# Designing a minibinder against a Methylovorus LprI-domain protein

The starting design is a 66-residue helical minibinder, modelled against the lysozyme inhibitor LprI N-terminal domain-containing protein from Methylovorus.

Starting binder: MSELEKQVKEIEEEIEKLENIEDLMKLAKKLVKMAKENPDDPEVGFEIPKLLIKVIVKVEKLKEKQ

Target: MQTHHLIRHASLLLLLIGAVAHAAPISKPNYEAGKVRVQEAYQQEKALCDHVSGNDSEVCLEQARANRNIQLAELEAQFKGSQAAWIEAEQEKAESNYNVAKQTCQGMIEEDTKRVCMSKARGERDSAFTAIAAERMPDNRTEAQLDDALKKCSALSGNEQNACREQAKKRYGKS

Backbone model:
């Protein structure tokens, strides 16, 4: 009898360290089949856009393109299994979501409302790009780890603080 | 051409030229500094994250060759 506690603890996300070190890349046949499924889904989604008009139709079409582009980028990353391919898929997701948001804004009648909409959409894209970059800067992680460790040392005083700071520097301050 | 546009082009050329991880990470730190120094500039907020991603992608590709 297997307990589900290990399954919950396996969700401790260590397998989500973007390296996909424990997930094998998908096979070439599965990659090719996946591309066919993405294209079929895109054609179906695009056809549904015929049931709306005006800017709603343009948003519908942009969403269909976004879904296709994101799914293709993620599929390629699954096939390549490389960190660079996953970063490129995350970038595509942010860019595609931004394109949908821009098109949504274009349907707004009041000019100040449209301007605020466009500014928000741009800000969300810029924040997503910054987050992608921040997660992948190892030198910044080491600096952040050292800074965090030194902040914890400030709760101590005298020789204890000095020893804490020296140990933190030894642990995180080496290149 | 604005001063930022000139800096972006120069940085893009530098990314293509640099072929070692240490130099690319130094460039990434420079880009983070540029963003921190210009927190309310919308063009910096648009351009610098794009350049950072290009640098980080190249770093990961170089790691794959090692």

Binder helix 3 supplies most of the interface, lying against a largely helical target surface. At one end, its Phe46 meets target Arg122 and Arg125, and its Pro49 and Lys50 rest on target Phe129. In the middle, binder Leu52, Ile53, Ile56 and Val57 cover a patch that includes target Ile87, Phe129, Ile132 and Ala133. At the other end, binder Glu60 and Lys61 lie against target Ala84. Binder helix 2 adds contacts with target Met137, Pro138 and Glu143.

All structures and binding changes here are computed predictions, unconfirmed by measurement. Each candidate edits the working design, the best binder so far, and is compared with it.

## 1. Phe46Tyr

Predicted binding is essentially unchanged by Phe46Tyr, so the starting design stays. The new hydroxyl allows a hydrogen bond to target Glu95, and the ring trades target Arg122 for Phe129. It still touches target Arg125 but loses a backbone hydrogen bond there, so gains and losses may cancel.

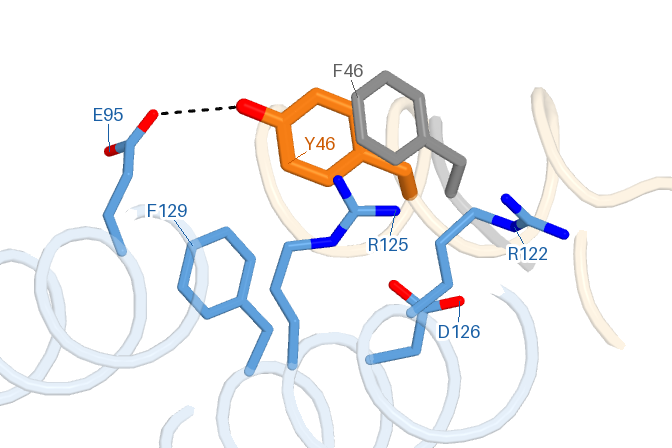
Phe46Tyr near target Glu95, Arg122, Arg125 and Phe129, with the old side chain gray, the new one orange and target residues blue. Only one of the repeated predictions is pictured each time, with dashes for its possible hydrogen bonds; the discussion ignores those that don't recur across predictions.

## 2. Ala28Gly/Ile53Val

Ala28Gly/Ile53Val ranks worse and is dropped. In helix 2, glycine all but loses alanine's contact with target Met137. In helix 3, valine keeps isoleucine's partners, target Gln91, Phe129 and Ile132, while binder Lys50 comes close to the similarly charged target Arg125. Both edits remove nonpolar surface, and either could account for the loss.

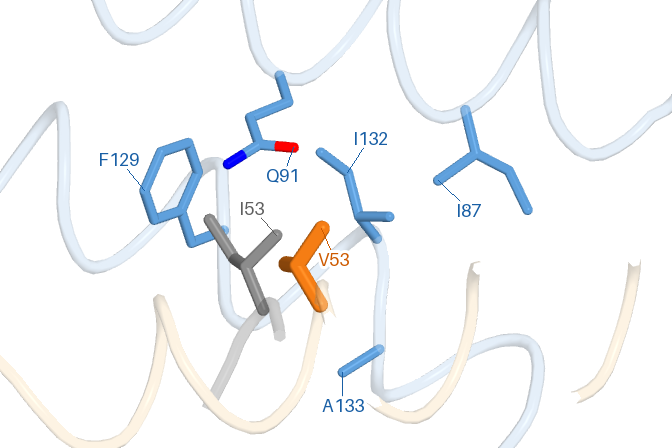
Ile53Val among target Gln91, Phe129 and Ile132.

## 3. Ile56Leu

Ile56Leu scores about level with the working design and is not kept. Leucine stays against target Ala133 but gives up target Arg136. This suggests that the position tolerates another hydrophobic shape of the same size.

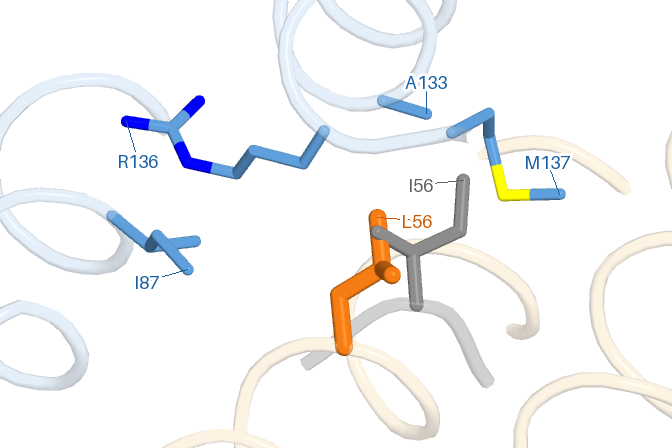
Ile56Leu beside target Ala133, Arg136 and Met137.

## 4. Pro42Asp

Pro42Asp is computed to be roughly neutral, and the working design stands. Proline, early in helix 3, only grazes target Arg122, whereas aspartate forms a salt bridge with it. At the rim of an interface, such a pair may gain little over its interactions with water.

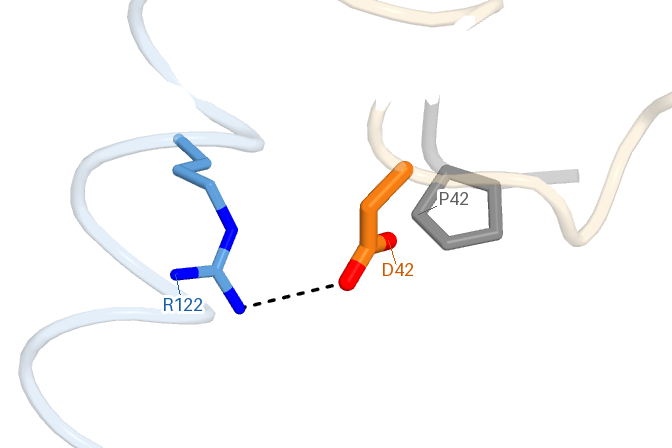
Pro42Asp next to target Arg122.

## 5. Lys61Tyr

Predicted binding is reduced by Lys61Tyr, which is discarded. Lysine lies against target Ala84 and forms a salt bridge with target Glu88; tyrosine loses the bridge and hardly reaches Ala84. New contacts from binder Glu64 to target Ser82 and Gln83 apparently fail to compensate.

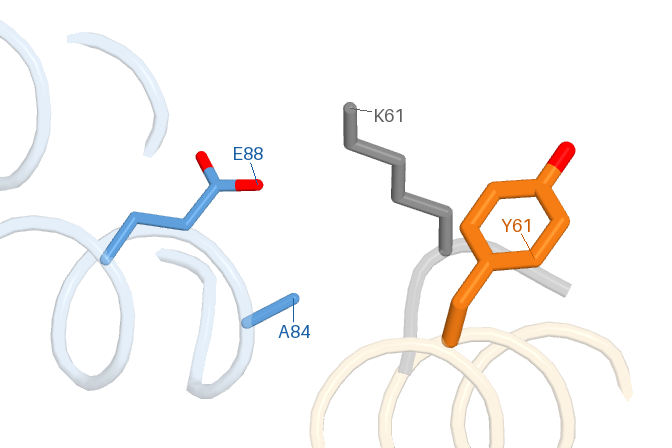
Lys61Tyr with target Ala84 and Glu88.

## 6. Phe46Asp

Phe46Asp ranks about the same as the working design and is set aside. Aspartate forms salt bridges with target Arg122 and Arg125, where the ring previously rested. However, it also sits near the negative target Asp126, and binder Lys50 approaches the positive Arg125. Repulsion and the lost aromatic surface may offset the new attraction.

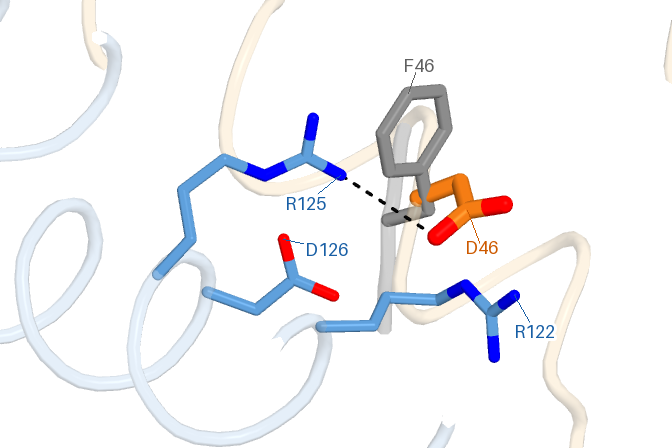
Phe46Asp among target Arg122, Arg125 and Asp126.

## 7. Ile53Tyr

Ile53Tyr scores far below the working design and is rejected. Isoleucine fits against target Gln91, Phe129 and Ile132, but the tyrosine variant cannot be placed reliably on the target. A large, rigid ring with a polar tip is plausibly too much for this central site.

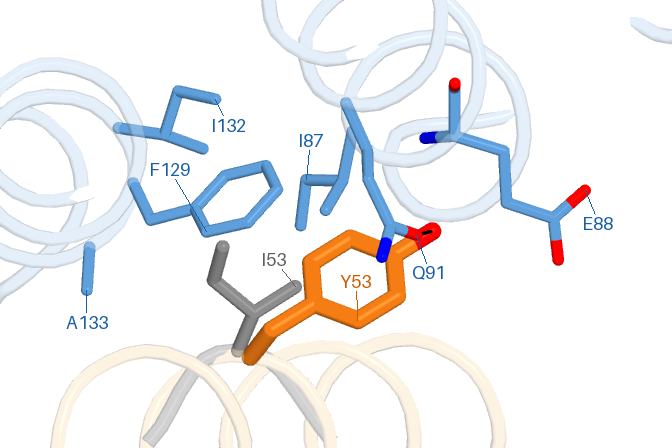
Ile53Tyr with target Ile87, Gln91, Phe129 and Ile132.

## 8. Ile56Val/Glu60Ile

Ile56Val/Glu60Ile is computed to be unfavorable and goes no further. Valine retains target Ala133 and Arg136 and adds Met137, while Ile60 keeps target Gln83 but loses Ala84 and Ile87. The binder shifts, gaining contacts with target Pro138 and losing those with target Glu88, including the salt bridge from binder Lys61. The cost may lie in this rearrangement, which cannot be assigned to either edit alone.

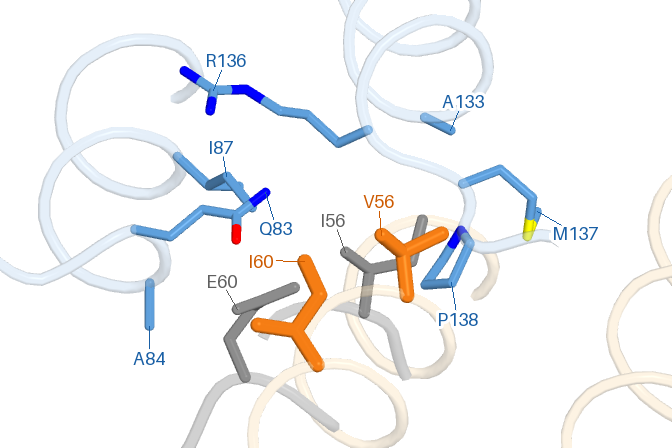
Ile56Val/Glu60Ile near target Gln83, Ala84, Ile87, Ala133, Arg136 and Met137.

## 9. Leu52Phe/Ile53Arg

Leu52Phe/Ile53Arg ranks far worse and is dropped. The original side chains cover target Ala133 and the neighboring Gln91, Phe129 and Ile132; the variant has no dependable modelled position. Burying arginine's charge in this mostly nonpolar patch is a likely penalty, though the bulkier phenylalanine could contribute too.

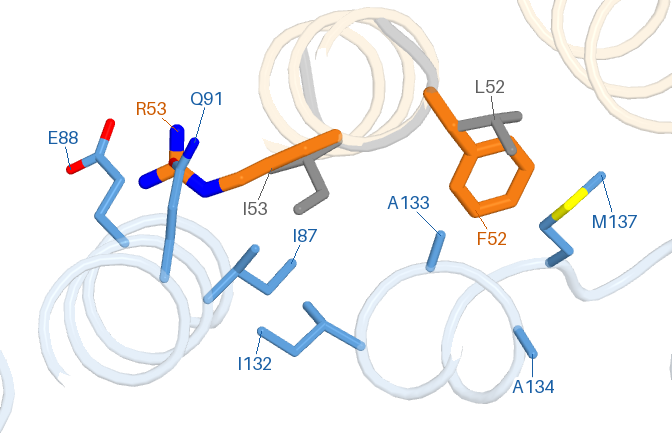
Leu52Phe/Ile53Arg laid onto the earlier design's pose, near target Gln91, Ile132, Ala133 and Met137.

## 10. Ile56Gln

With Ile56Gln, predicted binding is sharply reduced, and the edit is not retained. Isoleucine rests on target Ala133 and Arg136, whereas glutamine leaves the binder's placement uncertain. Since leucine is tolerated and valine still makes contact here, polarity is the likely problem.

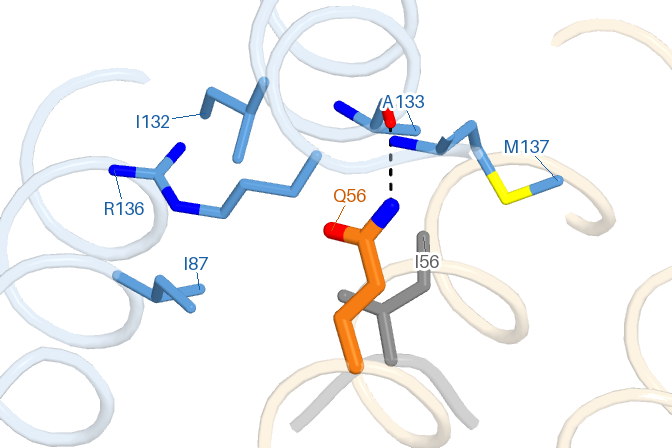
Ile56Gln beside target Ile132, Ala133 and Arg136.

## 11. Pro42Asp/Ile53Leu

Pro42Asp/Ile53Leu scores far above the working design and replaces it. Leucine keeps target Gln91, Phe129 and Ile132 and also reaches Ala133. Asp42, like the proline before it, only brushes target Arg122. Elsewhere, binder Phe46 gains target Tyr98, and binder Pro49 gains target Asp126.

Because Pro42Asp alone is neutral in candidate 4, Ile53Leu probably drives the gain, although a joint effect is possible. Leucine has isoleucine's size but branches farther from the backbone, which may fit this patch more closely and generally suits a helix.

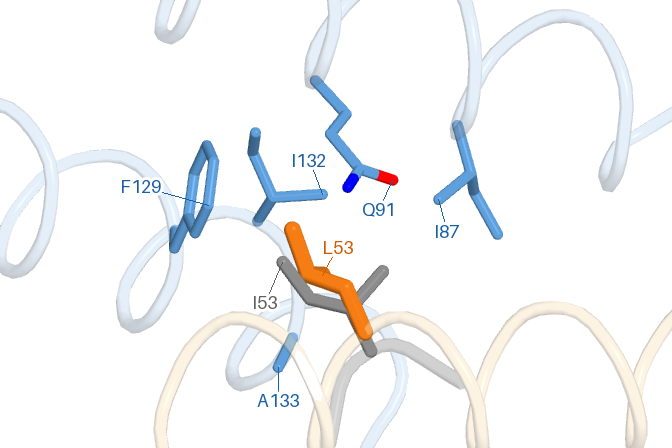
Ile53Leu among target Gln91, Phe129, Ile132 and Ala133.

## 12. Glu43Gln

Glu43Gln is far inferior by the score and is discarded. In the working design, Glu43 of helix 3 forms a salt bridge with target Arg122; glutamine makes no lasting contact. Binder Lys50 also nears target Arg125, and binder Pro49 and Ile56 lose target Asp126 and Ala133, respectively. As the edit nearly preserves shape, the missing charge is the likely cause, and a bridge gained between binder Lys29 and target Glu143 does not rescue it.

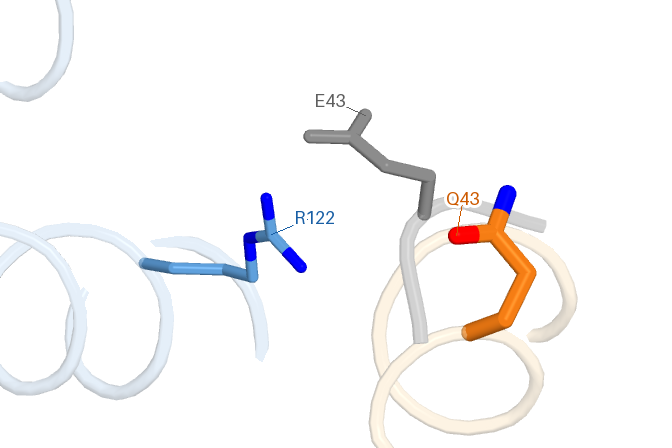
Glu43Gln next to target Arg122.

## 13. Lys36His/Glu60Leu

Lys36His/Glu60Leu ranks worse, so neither edit is kept. Position 36, in helix 2, has no stable contact before or after. Leucine touches target Gln83 and Ala84 just as glutamate does, and the binder adds contacts with target Met137, Pro138 and Asn140. These contacts do not explain the decline.

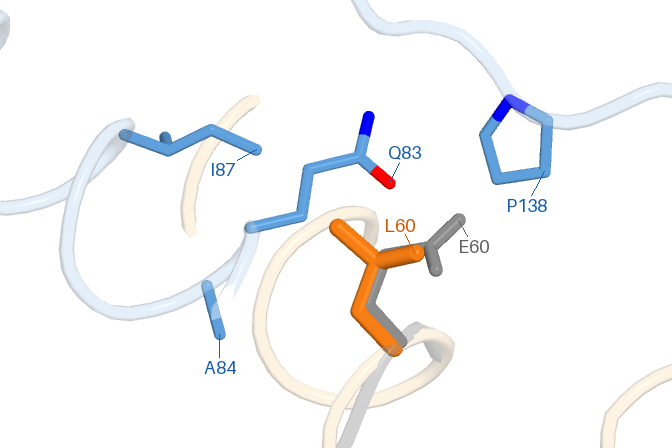
Glu60Leu near target Gln83 and Ala84, with the old binder laid onto the new pose.

## 14. Glu43Met/Lys50Gln

Predicted binding is reduced with Glu43Met/Lys50Gln, and the working design stays. Methionine loses the salt bridge to target Arg122. Gln50 remains on target Phe129 and hydrogen-bonds to target Arg125, but binder Phe46 lets go of Arg125 and Tyr98. The result is consistent with a need for negative charge at position 43, though the two edits' effects cannot be separated.

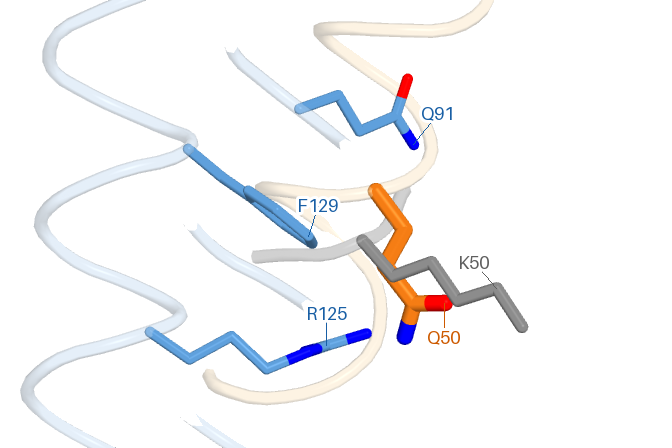
Lys50Gln with target Gln91, Arg125 and Phe129.

## 15. Pro49Thr

Pro49Thr is computed to be favorable and joins the working design. Threonine keeps target Phe129 but leaves Asp126. The binder shifts, bringing its Phe46 onto target Asp126 and Phe129 and away from Tyr98 and Arg122, while its Ile56 gains target Met137. Replacing proline restores a backbone hydrogen-bond donor within helix 3, which may let the helix settle more comfortably.

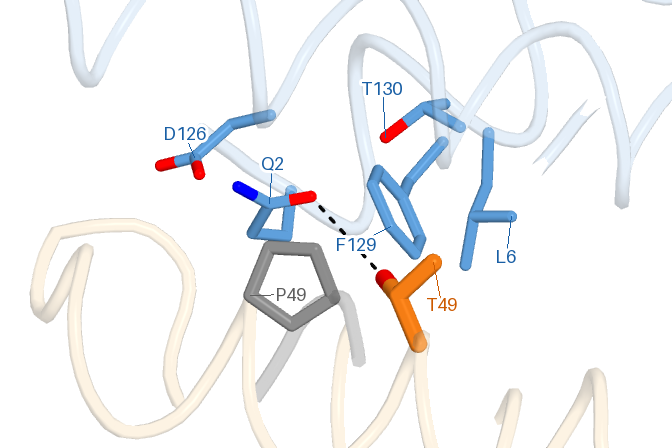
Pro49Thr beside target Asp126, Phe129 and Thr130.

## 16. Ile21Val/Val32Lys

Ile21Val/Val32Lys ranks better, and both helix 2 edits are carried forward. Position 21 has no persistent target contact in either form. Val32 rests on target Asn140, whereas lysine only skims target Met137, and binder Leu52 loses target Ala133. The contacts offer no clear reason for the gain, and neither edit is tested alone.

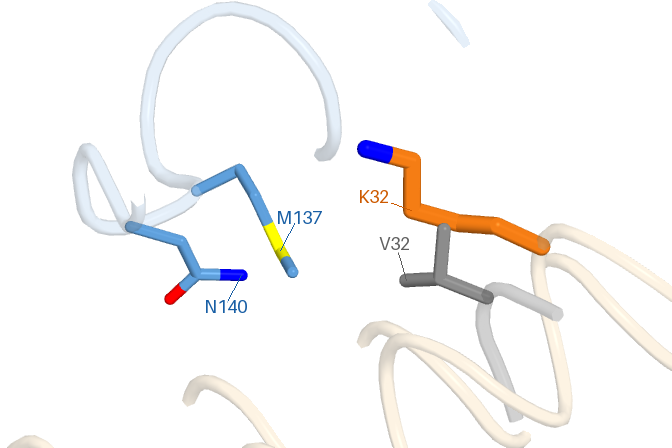
Val32Lys near target Met137 and Asn140.

## The final design and what the target wants

Candidate 16 is the best overall. It carries Ile21Val/Val32Lys/Pro42Asp/Pro49Thr/Ile53Leu, ranks far better than the start and has a confidently predicted interface.

Final binder: MSELEKQVKEIEEEIEKLENVEDLMKLAKKLKKMAKENPDDDEVGFEITKLLLKVIVKVEKLKEKQ

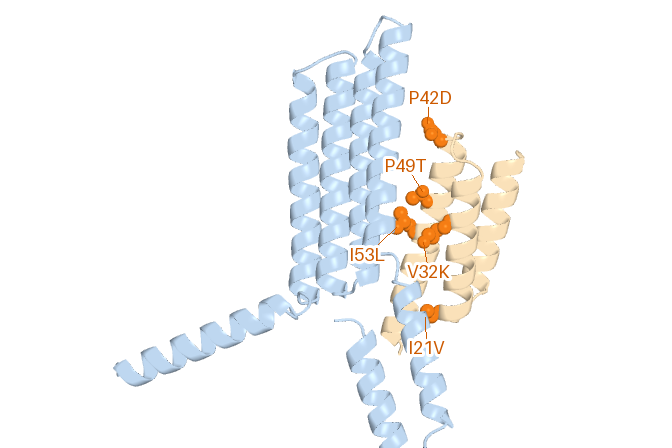
The final complex, with the target pale blue, the binder pale orange and side chains that differ from the start as orange spheres.

The predictions favor a helix with medium-sized aliphatic side chains at the center of its binding face. Binder Leu53 covers target Gln91, Phe129, Ile132 and Ala133; binder Ile56 meets target Ala133, Arg136 and Met137; and binder Val57 lies on target Ile87 and Glu88. Alongside them, binder Ala28 and Leu52 touch target Met137. At binder position 49, against target Phe129, threonine is preferred to proline.

Toward the ends of the helix, the predictions favor keeping binder Glu43 and Lys61, although their earlier salt bridges are not among the final design's contacts. Binder Glu60 also seems worth keeping, but its hydrophobic replacements appear only in paired edits. Position 46 is more permissive, accepting tyrosine or aspartate in the starting design, and an added salt bridge at position 42 brings no clear predicted benefit alone.

The changes to avoid most, by these predictions, are a bulky aromatic at binder position 53, arginine there combined with phenylalanine at 52, a polar side chain at 56, and loss of the negative charge at 43.